# Substitutions in a minibinder against a Gemmatimonadota ABC transporter

The binder covers a partly hydrophobic helical surface on an ABC transporter from Gemmatimonadota, bordered by acidic side chains, a polar loop and a loop carrying a tryptophan.

Target sequence: MATIIQGAPLSNKEDWRAIVASSLNWEQAHSSLENAIRGLPPELRGRRPTGFPHSVWELLEHIRITQHDLLDFVVNPDYEEKLKWPDGYWPPAAAPATEKAWNESVSGWKKDRMALERFTTESKLDLTTKIPRGTGQTYLRTVLVAVTHASYHLAQIITVRQLLGAWPPPKAK

Starting minibinder, 67 residues: SKYGSQQAALNRFIELAKRLLAGTISFEEKEEALELIRLLNAAGDDSEEFKYYQREAKFVFLAQGFV

A model of the two together, with the target as the first chain:
Amino acid sequence: MATIIQGAPLSNKEDWRAIVASSLNWEQAHSSLENAIRGLPPELRGRRPTGFPHSVWELLEHIRITQHDLLDFVVNPDYEEKLKWPDGYWPPAAAPATEKAWNESVSGWKKDRMALERFTTESKLDLTTKIPRGTGQTYLRTVLVAVTHASYHLAQIITVRQLLGAWPPPKAK
Amino acid sequence: SKYGSQQAALNRFIELAKRLLAGTISFEEKEEALELIRLLNAAGDDSEEFKYYQREAKFVFLAQGFV
């Protein structure tokens, strides 16, 4: 998966779609989500540092829930908002209930991110048009919200790890 | 509650949502708007006006990292 390199001008529609798609997990201003959670000791997953109301688990699962909702809104003609925003978009506890819950949050996020990437690069829709089931939101704006929202909370994950003394991740091997 | 009725809470929320969309909302008013969404959710408000403006507000707040 080659990214469009910094400094290269965008020359056509496929170039900007590739740039937008890559930004869903792009290492520009911050590490990717995979790297941001890599090597976090399980006992720290639910730790809220002094002065900040969220743990890494809460932020990770919040990203997944929100991104899944945005994906569903973009691809599902029968989209209906089932969760009551904002509180329903956060997990109920500071820590994952099980190792399985943690792993499912990570894998669910990856699956939905890849689905958003495929939609962004492969859809034949003009992404600047309004989503018919929405109230004025375009496909492109919705994908960009997924990018910026995830990026914002991902930076909080890194900051939480720093405050807990758990950053950077240990070296692989 | 501090708004006196569910309809009064809804009217205030719509006012704040319009300011949010227009970019004229203060930080304190953003906090009030979120409180009103929580209150209206708890009251079970299912009006089309609440659904419309709640969704509009959600998209702006998500983009701003406010929640």

Binder helix 2 lies against target residues K84 to D87, while helix 3 spans target W85, the helical surface and the loop around T135. All structures are predicted, and each effect comes from comparing computed interfaces, with nothing measured. Every mutant is made from the current lead, initially the starting design.

## Mutant 1

Once L to H at position 34 and F to D at position 59 are made, the predicted interaction is severely undermined. In the current lead, L34 rests on target W85, and F59 sits among target L70, F73, Q137 and T142. The mutant cannot be placed reliably on the target. Burying a carboxylate there is plausibly costly, though either substitution could contribute.

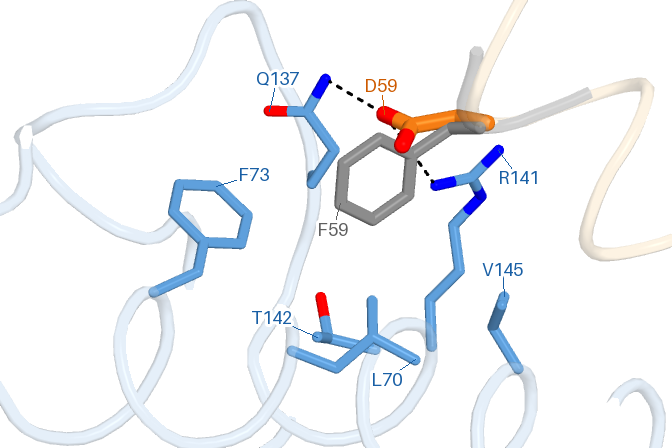
F to D at position 59, with the old side chain gray, the new one orange, and target residues including L70, F73 and Q137 blue. Throughout, dashed lines are the polar contacts of just the one model drawn; some don't hold up in repeat predictions, and the text doesn't count them.

## Mutant 2

The variant with Y to S at position 52 and F to N at position 59 looks like a worse binder than the current lead in the prediction. S52 loses target T135, N59 keeps only target Q137, and binder E56 loses its hydrogen bonds to both. The smaller polar side chains probably leave this surface poorly covered.

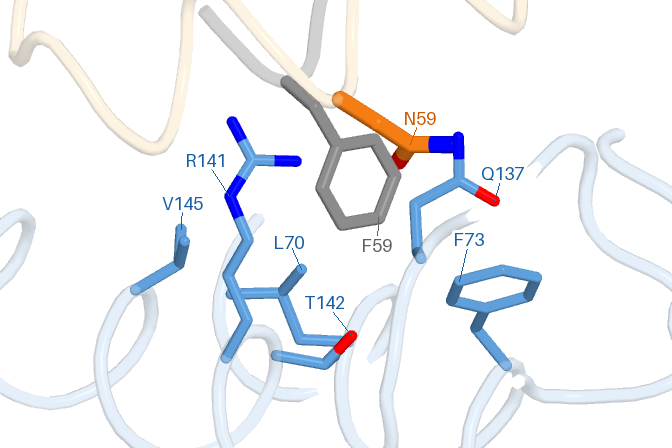
F to N at position 59, beside target L70, F73 and Q137.

## Mutant 3

Q to K at position 54 with R to Q at position 55 is a predicted gain for binding. K54 lies against target W85, which the glutamine only grazed. Position 55 trades a hydrogen bond to the target R133 backbone for packing against T135 and Q137, and binder F59 gains target V145. Closer packing may explain the gain, and both substitutions enter the current lead.

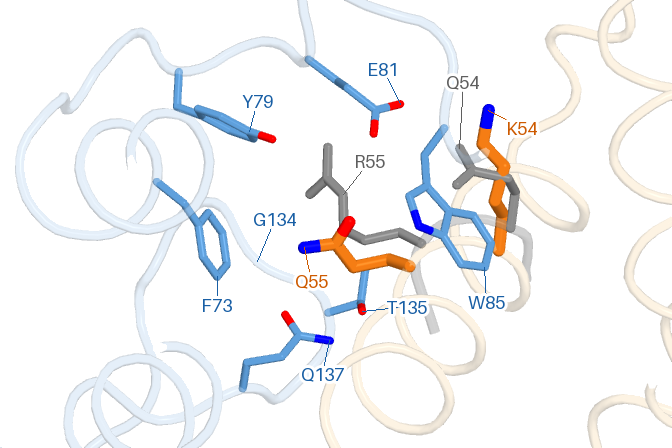
Q to K at position 54 and R to Q at position 55, with target E81, W85, T135 and Q137.

## Mutant 4

K to V at position 54 with F to L at position 59 is predicted to be detrimental to binding relative to the current lead. V54 only brushes target W85. L59 retains target Q137 but loses L70, F73, R141, T142 and V145, suggesting that a smaller hydrophobic group cannot replace the ring.

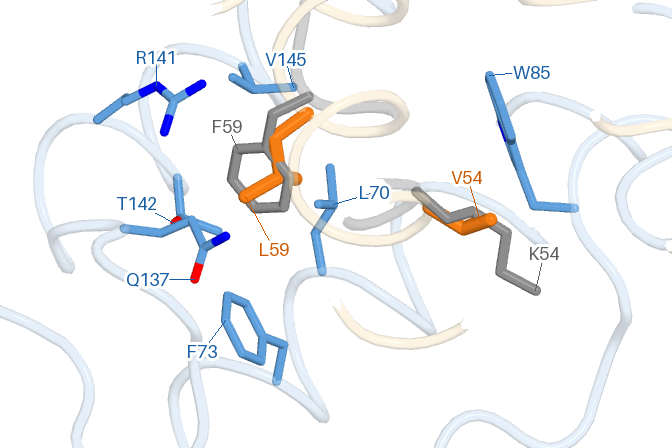
K to V at position 54 and F to L at position 59, with target L70, F73, W85 and Q137.

## Mutant 5

In this binder, Q to E at position 55 with G to I at position 65 reduces predicted binding. E55 keeps target T135, loses Q137 and brings a negative charge near target E81. I65 packs against target T148 and Y152, where glycine made little contact, but repulsion and lost packing at binder K54 and V67 may outweigh this.

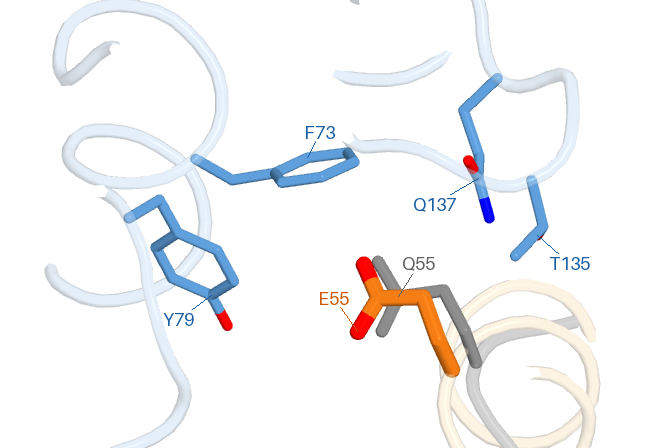
Q to E at position 55, near target F73, Y79, T135 and Q137.

## Mutant 6

Once R to M at position 38, F to Y at position 59 and L to I at position 62 are made, the modelled interaction weakens. M38 touches target P86 but gives up the salt bridge to D87. Y59 keeps target L70, F73 and Q137 while losing R141, T142 and V145. I62 retains the leucine's partners, so the other two substitutions are likelier causes.

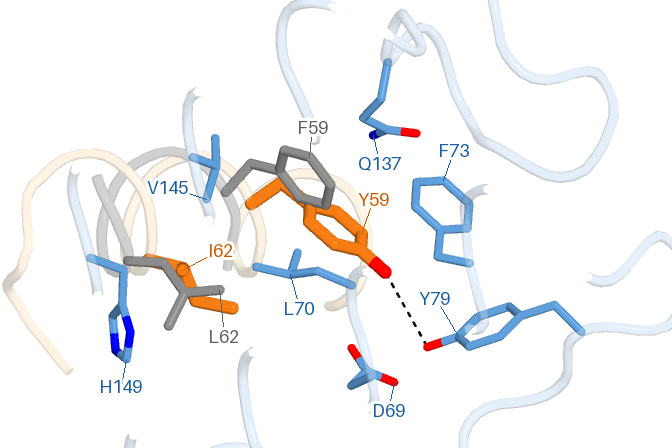
F to Y at position 59 and L to I at position 62, with target L70, F73, V145 and H149.

## Mutant 7

The variant with E to Q at position 56, K to A at position 58 and A to V at position 63 is modelled as a far worse binder than the current lead. A58 still touches target W85 but loses salt bridges to target D69 and E81 and a hydrogen bond to Y89, probably the main cost. Position 56 shifts its hydrogen bond from target Q137 to the T135 backbone, and V63 stays peripheral.

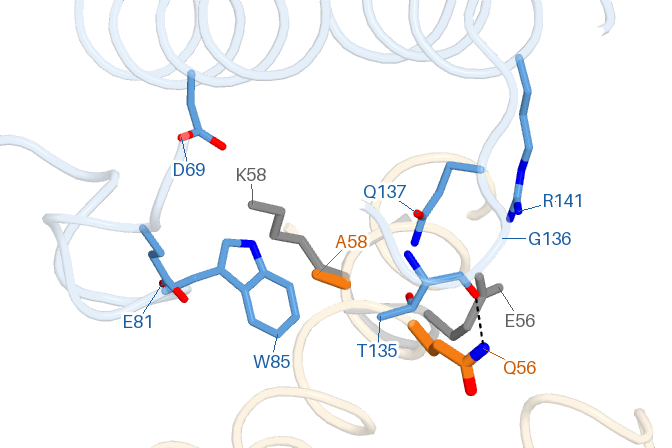
E to Q at position 56 and K to A at position 58, with target D69, E81, W85 and T135.

## Mutant 8

Combining L to M at position 34, A to V at position 63 and Q to L at position 64 is a loss for predicted binding. M34 keeps target W85 and adds P86, V63 remains marginal, and L64 loses a faint contact with target Y152. Binder Q55 stops packing against target T135, but these small shifts offer no clear explanation.

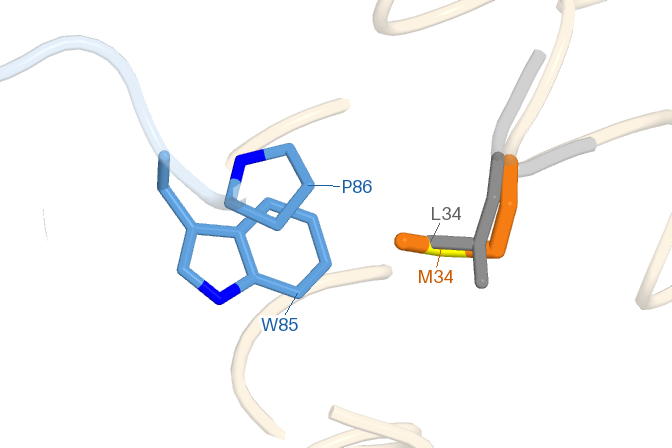
L to M at position 34, beside target W85 and P86.

## Mutant 9

Together, I to F at position 37, Y to E at position 52 and E to D at position 56 are expected to be highly detrimental to binding. F37 still meets target W85, and D56 keeps the hydrogen bond to target Q137 while adding a salt bridge to R141. E52 replaces ring packing against target T135 with a backbone hydrogen bond, and binder K54 and Q55 also lose packing. The new charge pair apparently cannot compensate.

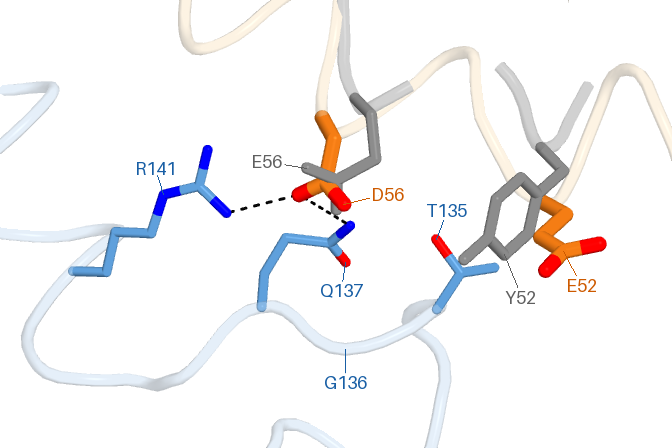
Y to E at position 52 and E to D at position 56, with target T135, Q137 and R141.

## Mutant 10

In this binder, L to K at position 34 with N to D at position 41 sharply reduces computed binding. K34 leaves target W85. N41 packs against target K84 and hydrogen bonds to K84 and the W85 backbone, whereas D41 hardly reaches either. Aspartate lacks the amide's hydrogen bond donor, which may loosen helix 2.

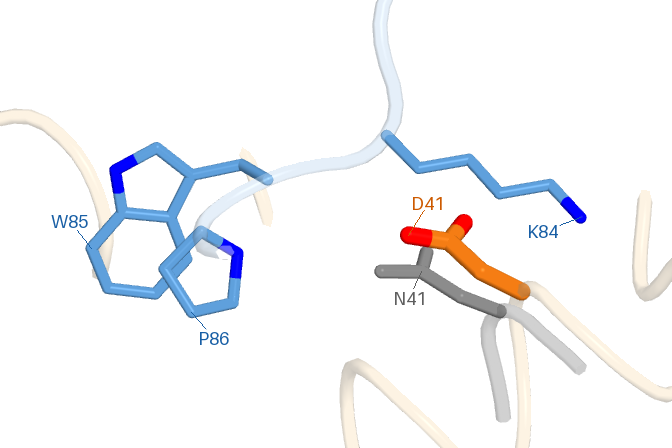
N to D at position 41, beside target K84, W85 and P86.

## Mutant 11

Once A to L at position 33, E to R at position 56 and G to P at position 65 are made, the predicted interaction is strengthened. Position 33 stays off the interface. R56 exchanges a hydrogen bond to target Q137 for packing against T135, while P65 settles on target Y152 and may stiffen the binder's terminal loop.

Binder Q55 gains hydrogen bonds to target T135, and binder K58 gains one to target Y79, although binder K54 and V67 lose packing. No substitution can be credited alone, and all three enter the current lead.

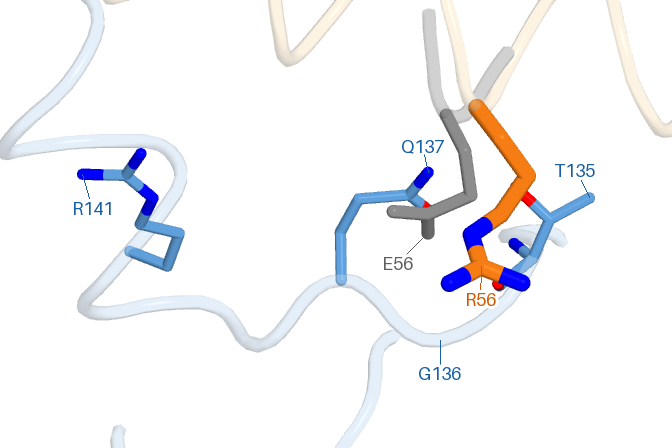
E to R at position 56, near target T135, Q137 and R141.

## Mutant 12

The variant with Y to L at position 52 and F to M at position 61 looks, as modelled, like a far worse binder than the current lead. L52 still touches target T135 and M61 target W85, but binder Q55 and F59 each lose some packing. The aromatic rings may supply a fit that aliphatic chains cannot.

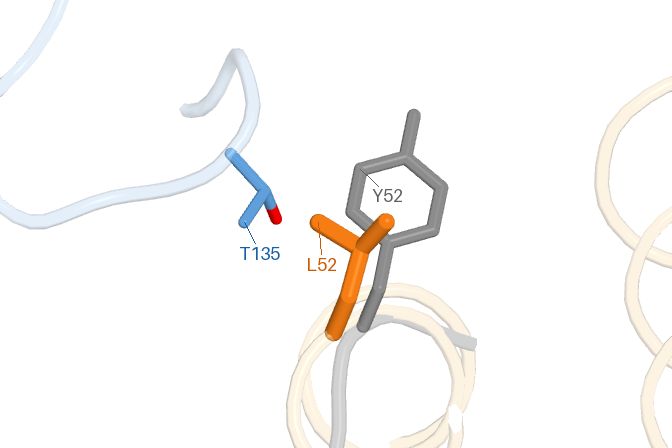
Y to L at position 52, beside target T135.

## Mutant 13

Combining Q to T at position 6, A to V at position 17 and F to L at position 66 is a computed loss for binding. None of these positions holds a lasting target contact before or after. Target W85 gains binder K54 and loses binder L34, but the cause remains unclear.

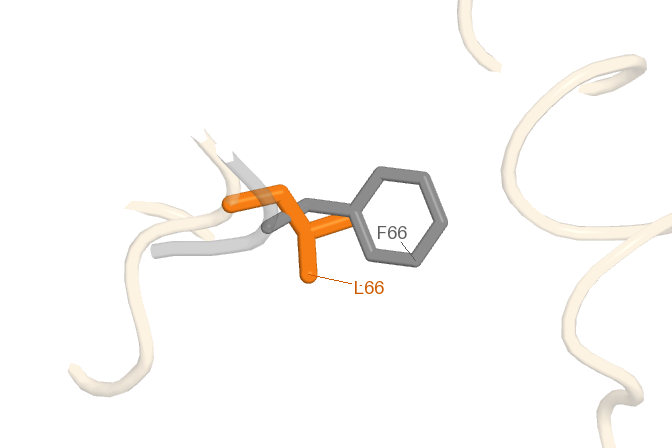
F to L at position 66, with no target residue close enough to draw.

## Mutant 14

I to M at position 37 with A to I at position 57 is expected to be very detrimental to binding. M37 keeps target W85 and adds P86, while I57, like the alanine, only skims W85. Binder L34 loses target W85, binder K54 loses its salt bridge to target E81, and binder K58 stops packing against target Y89. The reshaped side chains may displace their neighbours.

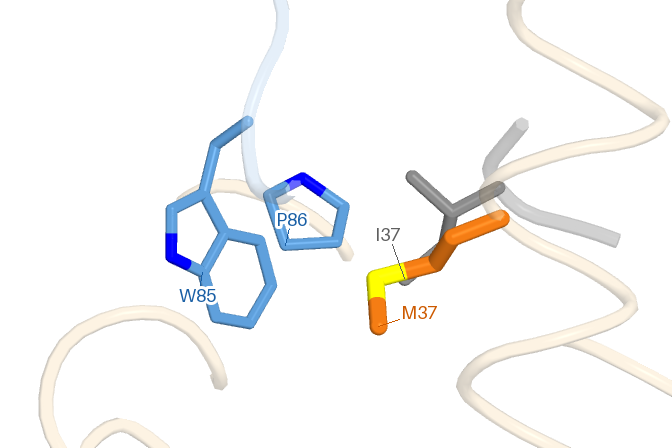
I to M at position 37, beside target W85 and P86.

## Mutant 15

In this binder, A to M at position 9 with F to M at position 13 leaves predicted binding about the same. Neither helix 1 position engages the target before or after, and the current lead stays.

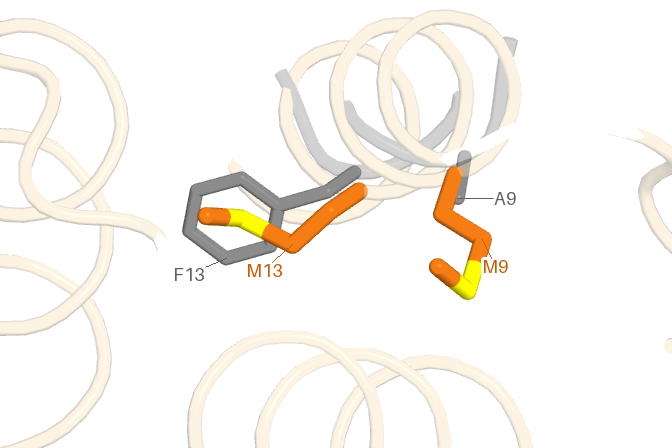
A to M at position 9 and F to M at position 13, with no target residue in range.

## Mutant 16

Once L to K at position 34, R to P at position 56 and A to R at position 63 are made, the modelled interaction is greatly undermined. K34 loses target W85. R63 packs more closely against target V145 but approaches the likewise positive R141. P56 keeps target T135, though proline may distort helix 3. Any of these could contribute.

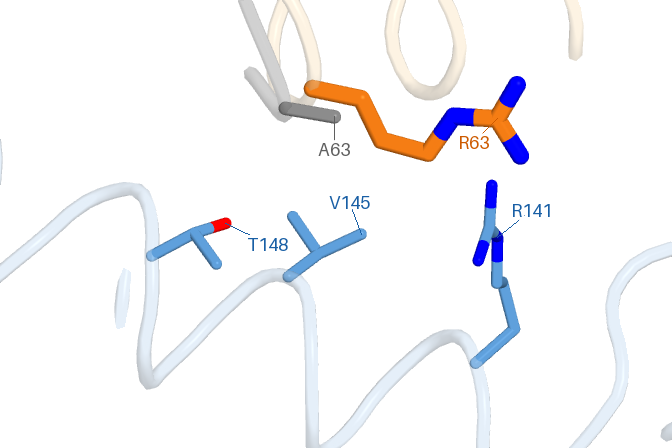
A to R at position 63, with target R141, V145 and T148.

## Mutant 17

The variant with A to V at position 17 and S to T at position 26 is predicted to bind about as well as the current lead. Neither position contacts the target steadily in either design, and neither substitution is kept.

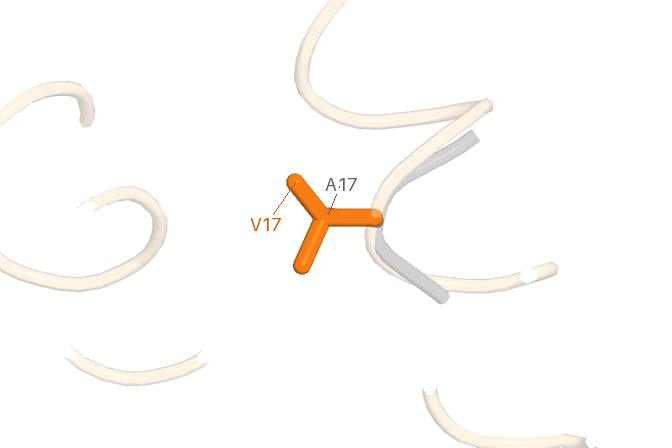
A to V at position 17, with no target residue nearby.

## Mutant 18

F to Q at position 27 with F to L at position 66 is computed to be roughly binding-neutral and is not kept. Position 27 stays off the interface, L66 now grazes target Y152, and binder V67 gains target P53. With V17 and L66 each tolerated in another pairing, mutant 13's loss may stem from position 6 or the combination.

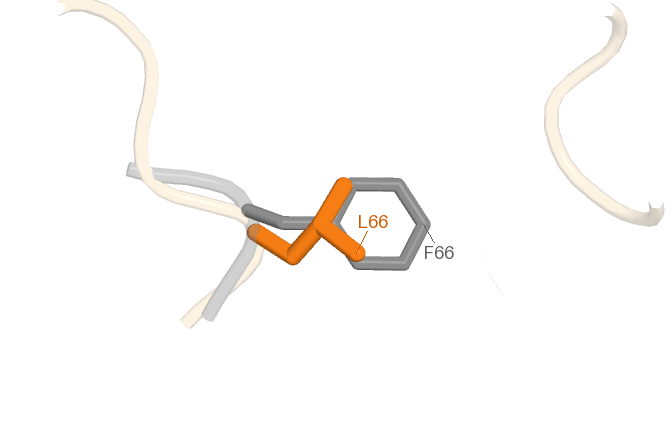
F to L at position 66, with no target residue near enough to show.

## Mutant 19

N to D at position 11 with F to M at position 13 is expected to be about neutral for binding. Both positions remain without stable target contacts, and the current lead stands.

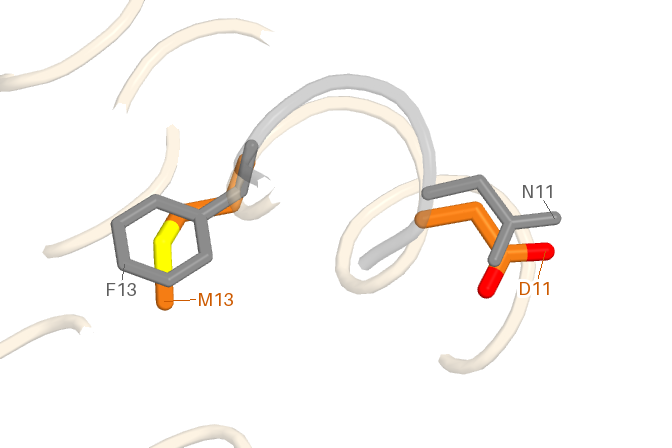
N to D at position 11 and F to M at position 13, with no target residue in range.

## The final design and what the target wants

The best design is mutant 11, which carries L33, K54, Q55, R56 and P65. It has a confidently modelled interface and is predicted to bind far better than the start.

Final sequence: SKYGSQQAALNRFIELAKRLLAGTISFEEKEELLELIRLLNAAGDDSEEFKYYKQRAKFVFLAQPFV

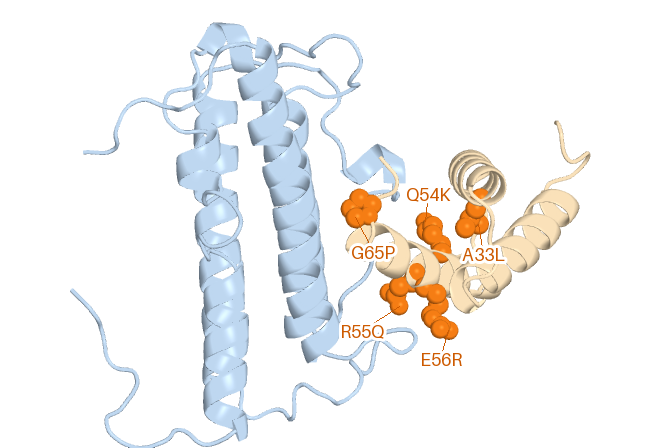
The final complex, with the target pale blue, the binder pale orange and side chains that differ from the start as orange spheres.

The predictions favor surrounding target W85 with hydrophobic binder residues L34, I37 and F61. Beside them, the amide of binder N41 bonds to the target backbone, and binder R38 pairs with target D87. On the helical surface they favor phenylalanine at position 59, where every replacement comes in a poorer mutant, and leucine at 62 against target T66, V145 and H149.

Lysines at binder positions 54 and 58 suit target E81, with K58 also reaching target D69, Y79 and Y89. Around target T135, the favored combination is an aromatic ring at 52, a neutral amide at 55 and arginine at 56, while proline at 65 covers target Y152.

Because substitutions always come in groups, these preferences are inferences. The predictions argue against charge at binder positions 34 and 59, like charges near target E81 or R141, and trading aromatic rings or salt bridges for extra peripheral contacts.